Target, CENP-V/GFA domain-containing protein from Hypocreales (possibly one domain of it): MSNQGHCNCESIKVELAAELQKDTLSCFCSNCQRAGGLFAPNYVVDEDKAKITDSSGTLKTFTATADSGNKVQRSFCGDCGSPVVTRTPKYPGKAIIKASLFDQIAAPTGEAFTKRRPEWQKPVDGAQQL

Starting binder, a 75-residue minibinder: GSYSLSELFEMMMEFMREIHDKMPEDEEDDFLIMYAMMMEAAEEAEESEENGGNVEEFIQYMFQIVARAAAEFES

This is the structural model for those sequences.
Amino acid sequence: MSNQGHCNCESIKVELAAELQKDTLSCFCSNCQRAGGLFAPNYVVDEDKAKITDSSGTLKTFTATADSGNKVQRSFCGDCGSPVVTRTPKYPGKAIIKASLFDQIAAPTGEAFTKRRPEWQKPVDGAQQL
Amino acid sequence: GSYSLSELFEMMMEFMREIHDKMPEDEEDDFLIMYAMMMEAAEEAEESEENGGNVEEFIQYMFQIVARAAAEFES
Repeated sequence: MSNQGHCNCESIKVELAAELQKDTLSCFCSNCQRAGGLFAPNYVVDEDKAKITDSSGTLKTFTATADSGNKVQRSFCGDCGSPVVTRTPKYPGKAIIKASLFDQIAAPTGEAFTKRRPEWQKPVDGAQQL
Repeated sequence: GSYSLSELFEMMMEFMREIHDKMPEDEEDDFLIMYAMMMEAAEEAEESEENGGNVEEFIQYMFQIVARAAAEFES
């Protein structure tokens, strides 16, 4: 596992130690599908364990306000569209890093909101299915 | 009798599934964080048990994660 990932245009770089890339959590919710494809592969980590570098100032954030007042924040590269990180104020010390930024992506140990997984896509063996 | 760590984990997973099924569509990412925290606590509990340590604090923390989530997404 490389410690470094990047967006398609390489303007956004993410450093995350390989030992924090042991497994992913897949999310099949509609927001994740619209943001990145069939699902989002995630490393959920403490904020201070992921270093995000935006040397060209291309990072943009879409903020969705939930009915509860929680503000789910989806950050992506404004130049190439690559999803980068999701944050929520209810968990301010946590970051949901998009594993797709890395050339090698760990297998999931959990898959969530699988009601929206396409019928033709198989569950990952050994992963919790929610 | 008492429950094994494995049995407690399966009970906690059952509660997490209930929370998962009730998550508002506009807050589904928050579940990902709750689930990850639960899995980390379970790993710490398993390590503590293997080293002869007291696992009860980690088990209580796992129950607190579930209780917090249930309180935050009820109403």

The site spans target strands carrying Leu25, Cys27, Arg74 and Ile96, and loops carrying Asp67, Lys90, Tyr91, Phe113 and Leu130. The binder meets it mainly with helix 1, helix 2 and the loop between them. All structures and binding effects here are model predictions, and experiments might show otherwise. Each mutant is made from the running best, initially the starting binder, and its mutations are kept only if it takes that place.

## Mutant 1

E27A, F31M and R68F together are predicted to impair binding. Binder Glu27 loses its hydrogen bonds to target Ser68 and Asn70 and its salt bridge to Lys90. Met31 only grazes target Phe113, where the phenylalanine packed, and Phe68 cannot hydrogen-bond to the target Lys90 backbone.

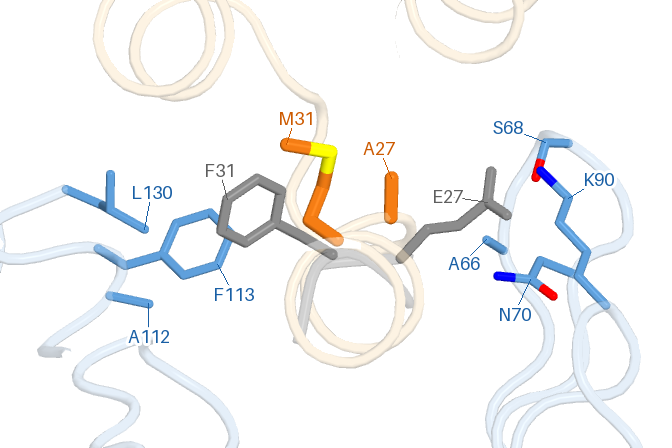
E27A and F31M near target Ser68, Asn70, Lys90 and Phe113, with old side chains gray, new ones orange and target residues blue. Dashes in these pictures mark polar contacts in a single prediction; the text goes by what most predictions agree on, which may be fewer bonds.

## Mutant 2

The combination E25L, D26E and D29N is inferior by the score. Neutral Asn29 still packs on target Thr86 but gives up the salt bridge to Arg74, a plausible cost. A hydrogen bond to target Asn31 passes from binder position 25 to Glu26, which loses its bond to the Asp67 backbone.

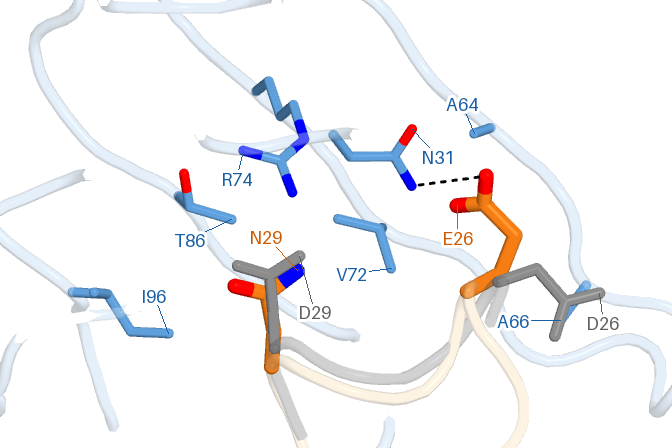
D29N and D26E with target Asn31, Ala66, Arg74 and Thr86.

## Mutant 3

With R17Q, H20F and I33L, predicted binding falls sharply. Shorter Gln17 loses the arginine's hydrogen bonds to target Gln128 and Gln129, and Phe20 has no donor for the target Phe113 backbone. Leu33 keeps the isoleucine's packing partners, so the missing polar bonds are the more visible explanation.

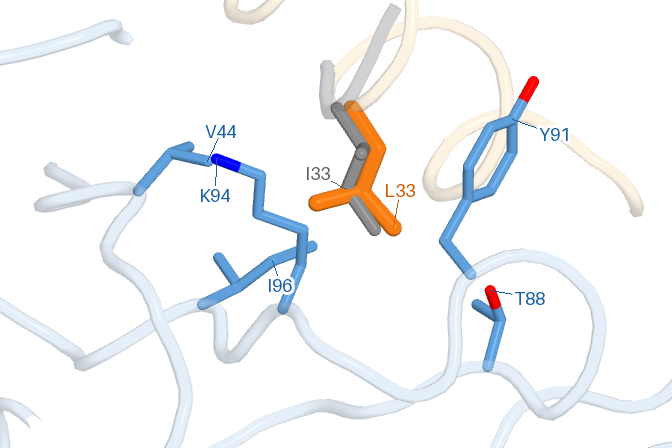
I33L with target Tyr91, Lys94 and Ile96.

## Mutant 4

R17D, E28I and Y35V make a mutant far inferior by the score. Asp17 also forfeits the bonds to target Gln128 and Gln129, and the small Val35 no longer reaches Gln128. Ile28 adds packing on target Cys27, but the pose shifts and binder Glu27 loses its salt bridge to Lys90.

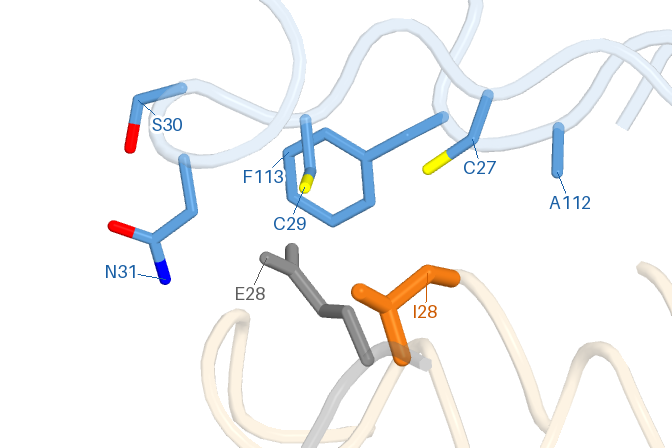
E28I with target Cys27, Cys29 and Phe113.

## Mutant 5

D26W, E27L and Y35I are predicted to impair binding severely. The binder cannot be placed reliably, so its new contacts are unknown. Hydrophobic replacements for the two loop acids probably suit the polar surface at target Asp67, Ser68 and Asn70 poorly.

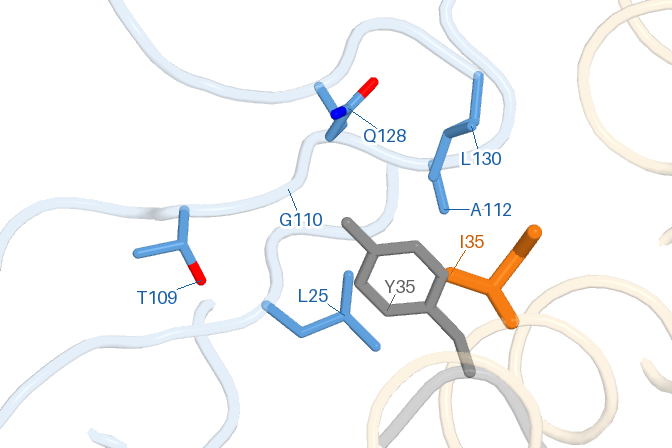
Y35I with target Leu25, Gln128 and Leu130.

## Mutant 6

M16L, Y35L and M39Q are predicted to improve binding, and this mutant becomes the running best. Gln39 hydrogen-bonds to the side chain and backbone of target Thr109, where methionine made no lasting contact, which may explain the gain. Leu35 keeps only target Leu25 among the tyrosine's partners, while binder Met13 and Arg17 now pack on Leu130. Position 16 stays out of the interface.

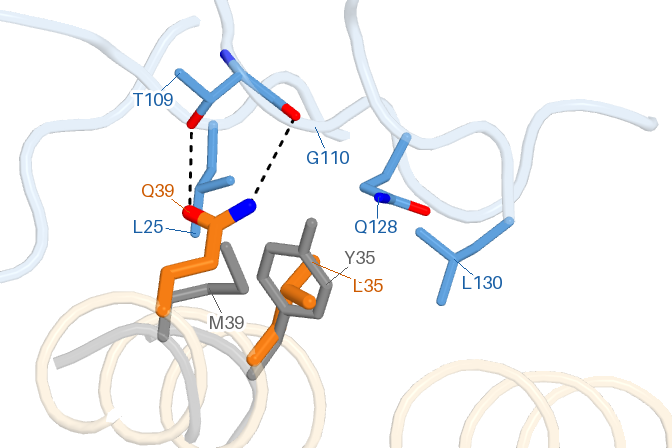
Y35L and M39Q with target Leu25, Thr109 and Leu130.

## Mutant 7

The mutant carrying D26F, E28Q and R68I is markedly inferior by the score. Phe26 packs on target Ala64 and Ala66 but loses the bond to the Asp67 backbone. Gln28 preserves packing without the charge, Ile68 lets go of target Lys90 and Tyr91, and binder Asp30 loses its bond to Asn70.

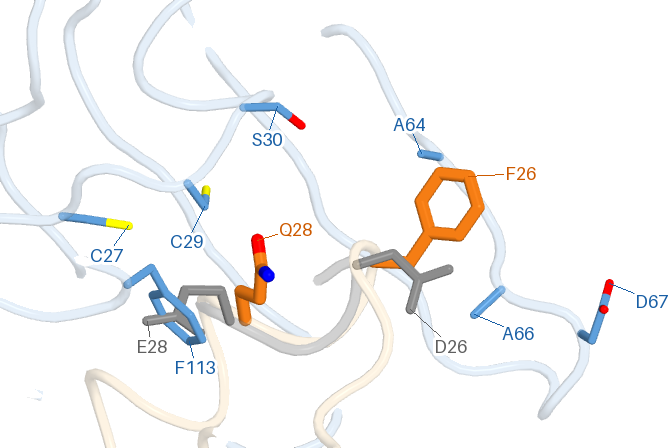
D26F and E28Q with target Cys29, Ala66, Asp67 and Phe113.

## Mutant 8

Predicted binding drops steeply with E25P, D26N and L32E. No dependable binding arrangement emerges. Proline cannot reproduce the hydrogen bonding of binder Glu25 to target Ser30, and Glu32 might bury a charge where leucine packed on target Cys27.

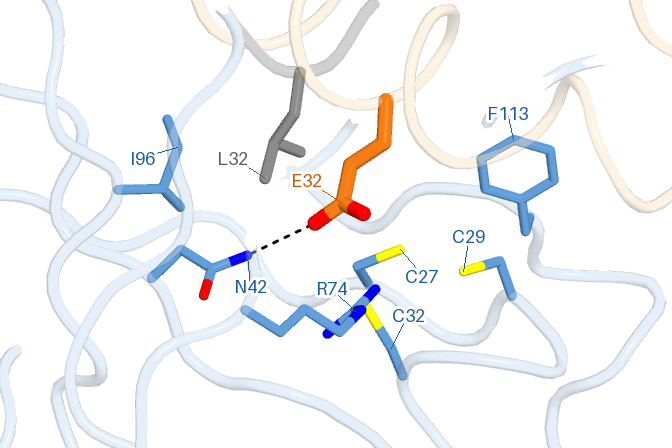
L32E with target Cys27, Asn42, Arg74 and Ile96.

## Mutant 9

D30N, F31Q and E72T are predicted to weaken binding greatly. Binder Asp30 bonded to target Asn70 and Thr88 and paired with Lys90, whereas Asn30 only hydrogen-bonds to Lys90. Thr72 removes the other salt bridge to that lysine. Gln31 still packs on target Leu130, so the lost charges seem the likelier cause.

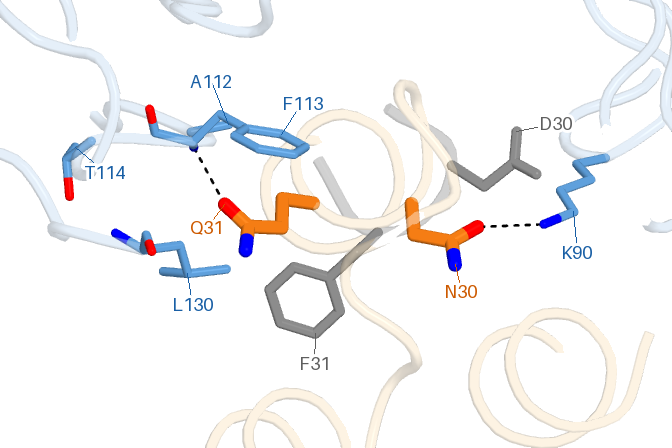
D30N and F31Q near target Lys90, Phe113 and Leu130, with the old binder laid onto the new pose.

## Mutant 10

By the score, D26M, E28Y and D29K are far inferior to the running best. The binder's placement is uncertain. Three neighboring acids disappear, and Lys29 would probably repel target Arg74, the aspartate's salt-bridge partner.

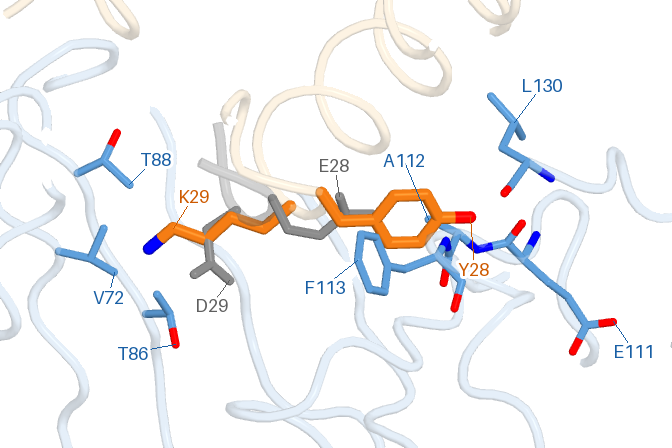
D29K and E28Y near target Val72, Thr86 and Phe113, with the mutant laid onto the earlier design's pose.

## Mutant 11

R17K, E43R and R68E leave predicted binding essentially unchanged, and the running best stands. Lys17 retains the bond to target Gln128 and the packing on Leu130. Arg43 turns a like-charge approach to target Asp23 into a salt bridge, while Glu68 loses the bonds to Lys90 and Tyr91. Gains and losses may cancel.

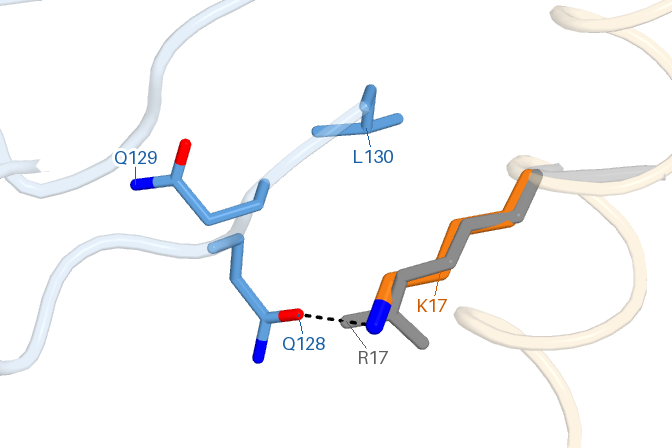
R17K with target Gln128, Gln129 and Leu130.

## Mutant 12

E27S, L32V and I33L bring a large predicted impairment. No trustworthy pose is available to explain it. Serine is presumably too short to replace binder Glu27 at target Ser68, Asn70 and Lys90, and the other mutations reshape the side chains that faced Cys27 and Ile96.

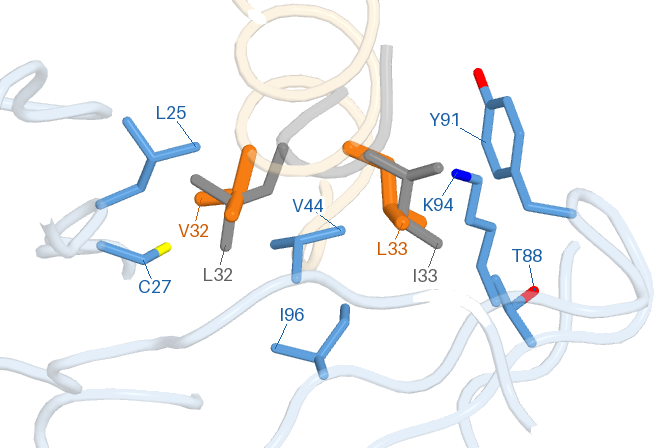
I33L and L32V with target Cys27, Tyr91 and Ile96.

## Mutant 13

Combining H20W, E25Y and M34I gives a much inferior mutant by the score. Trp20 keeps target Phe113 but loses Leu130. Tyr25 still bonds to target Ser30 but no longer packs on Cys29 or Phe113, suggesting that bulky rings fit poorly here. Ile34, like methionine, only brushes target Tyr91.

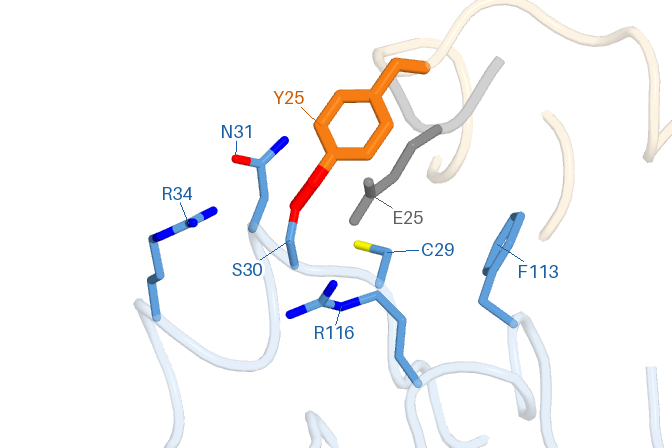
E25Y with target Cys29, Ser30 and Phe113.

## Mutant 14

E27D, E43K and E72L are predicted to impair binding strongly. Asp27 keeps the bonds to target Ser68 and Asn70, but both it and Leu72 lose salt bridges to Lys90. Lys43 hardly meets target Asp23. Binder Glu28 also displaces Asp29 as the partner of target Arg74, so the polar network is rearranged.

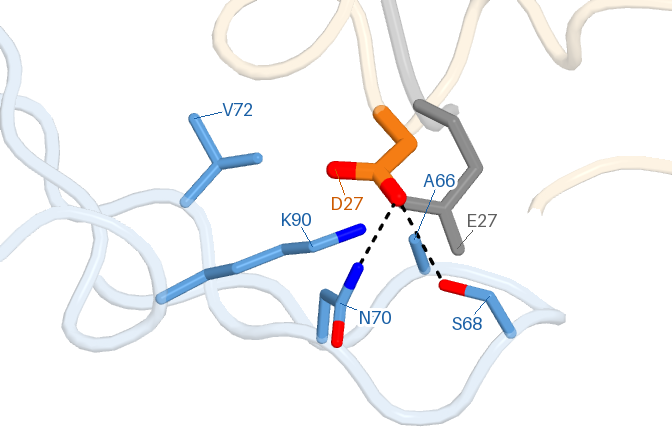
E27D with target Ser68, Asn70 and Lys90.

## Mutant 15

R17M, E28D and L32I prove far inferior by the score. Met17 packs on target Leu130 but loses the bonds to Gln128 and Gln129. Asp28 withdraws from target Cys29 and Phe113, suggesting that length matters as well as charge. Ile32 adds packing on target Leu25.

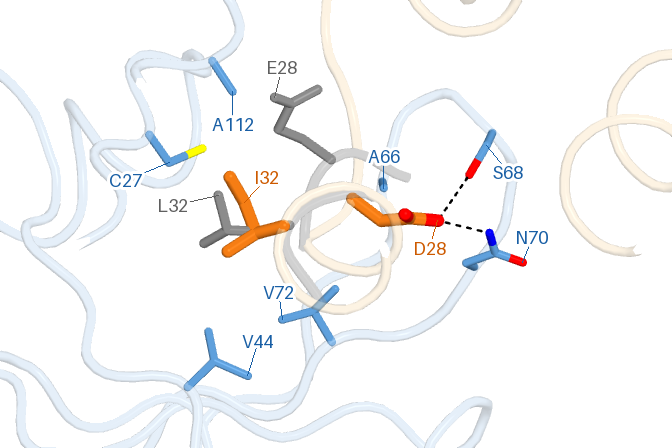
L32I and E28D with target Cys27, Val44 and Ala112.

## Mutant 16

F9Y, I33K and E72K greatly reduce predicted binding. Lys33 finds hydrogen bonds to target Thr88 and the Tyr91 and Lys94 backbones, but stops packing on Tyr91. Lys72 breaks the salt bridge to target Lys90. Both add positive charge near target lysines, which is probably unfavorable. Position 9 remains peripheral.

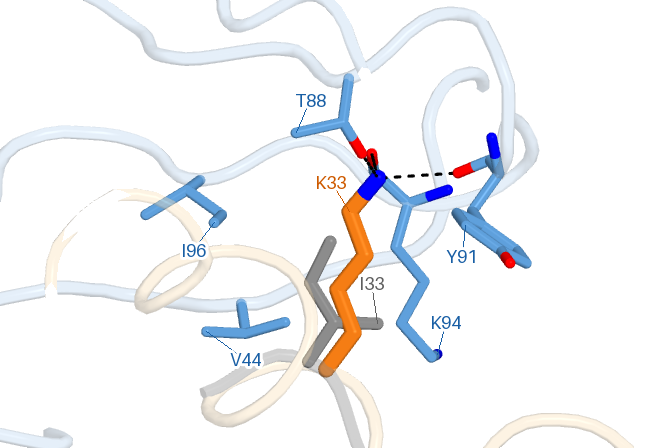
I33K with target Thr88, Tyr91, Lys94 and Ile96.

## Mutant 17

H20N, D26S and M34L are superior by the score and are carried forward as the running best. Asn20 keeps the histidine's packing and restores a bond to the target Phe113 backbone. Ser26 removes the like charge beside target Asp67 and bonds to both its backbone and its side chain. Leu34 packs on target Tyr91, which methionine only skimmed. Any of these could contribute.

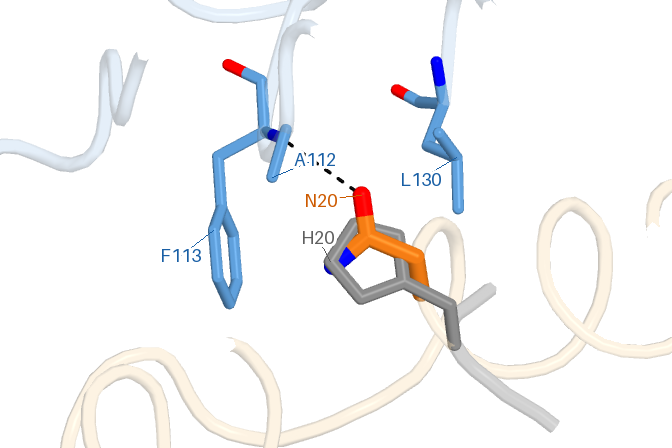
H20N with target Ala112, Phe113 and Leu130.

## Mutant 18

E10Y, S26N and D29E are predicted to impair binding substantially. Tyr10 loses the glutamate's bond to target Gln128, while Asn26 and Glu29 keep their predecessors' contacts. Binder Asp30 loses its bond to target Thr88, perhaps because its neighbors are longer, but the contacts do not fully explain so large a drop.

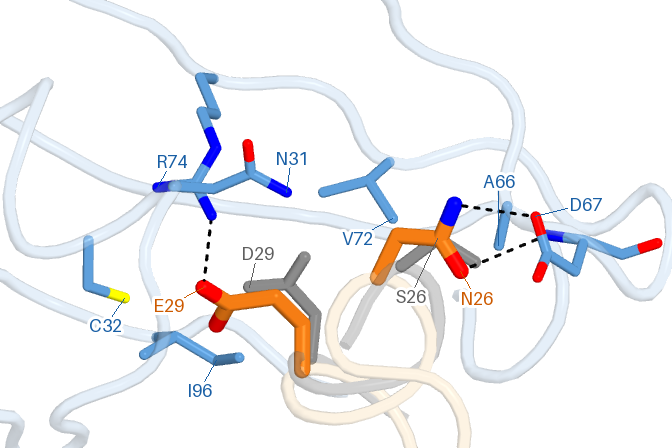
D29E and S26N with target Ala66, Asp67, Val72 and Arg74.

## The resulting design

Mutant 17 is the overall best. It carries M16L, H20N, D26S, M34L, Y35L and M39Q, is superior to the starting binder by the score, and has a confidently predicted interface.

Final sequence: GSYSLSELFEMMMEFLREINDKMPESEEDDFLILLAMMQEAAEEAEESEENGGNVEEFIQYMFQIVARAAAEFES

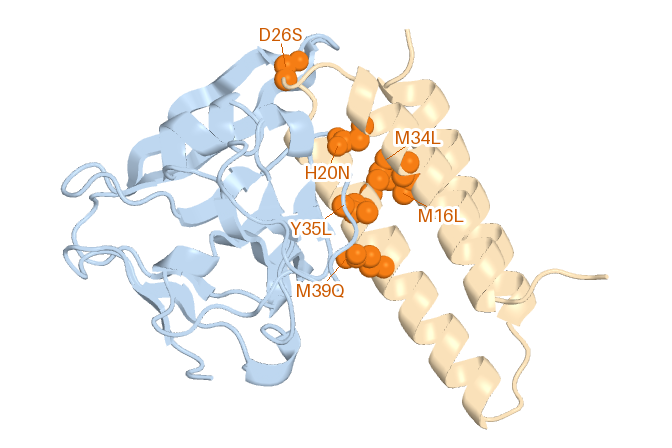
The final complex, with the target pale blue, the binder pale orange and the side chains that differ from the start as orange spheres.

Because mutations always came in threes, preferences at single positions are inferences. The predictions favor an acidic stretch on the binder: Glu25 at target Ser30, Glu27 at Ser68, Glu28 and Asp29 at Arg74, and Asp30, supported by Glu72, at Lys90. Position 26 is the exception, where a small neutral serine suits target Asp67. Beside this stretch, binder Leu32, Ile33, Leu34 and Leu35 supply aliphatic packing on target Cys27, Ile96, Tyr91 and Leu25.

Around the edges, the predictions favor hydrogen-bonding side chains on the binder: a long basic residue at 17 for target Gln128, asparagine at 20 for the Phe113 backbone, and glutamine at 39 for Thr109. They argue against aromatic rings at 20, 25 and 26, charges at 32 and 33, and neutralizing or reversing the acids that face target Arg74 and Lys90. Even exchanges between aspartate and glutamate at 27 to 29 appear only in mutants with much poorer predicted binding.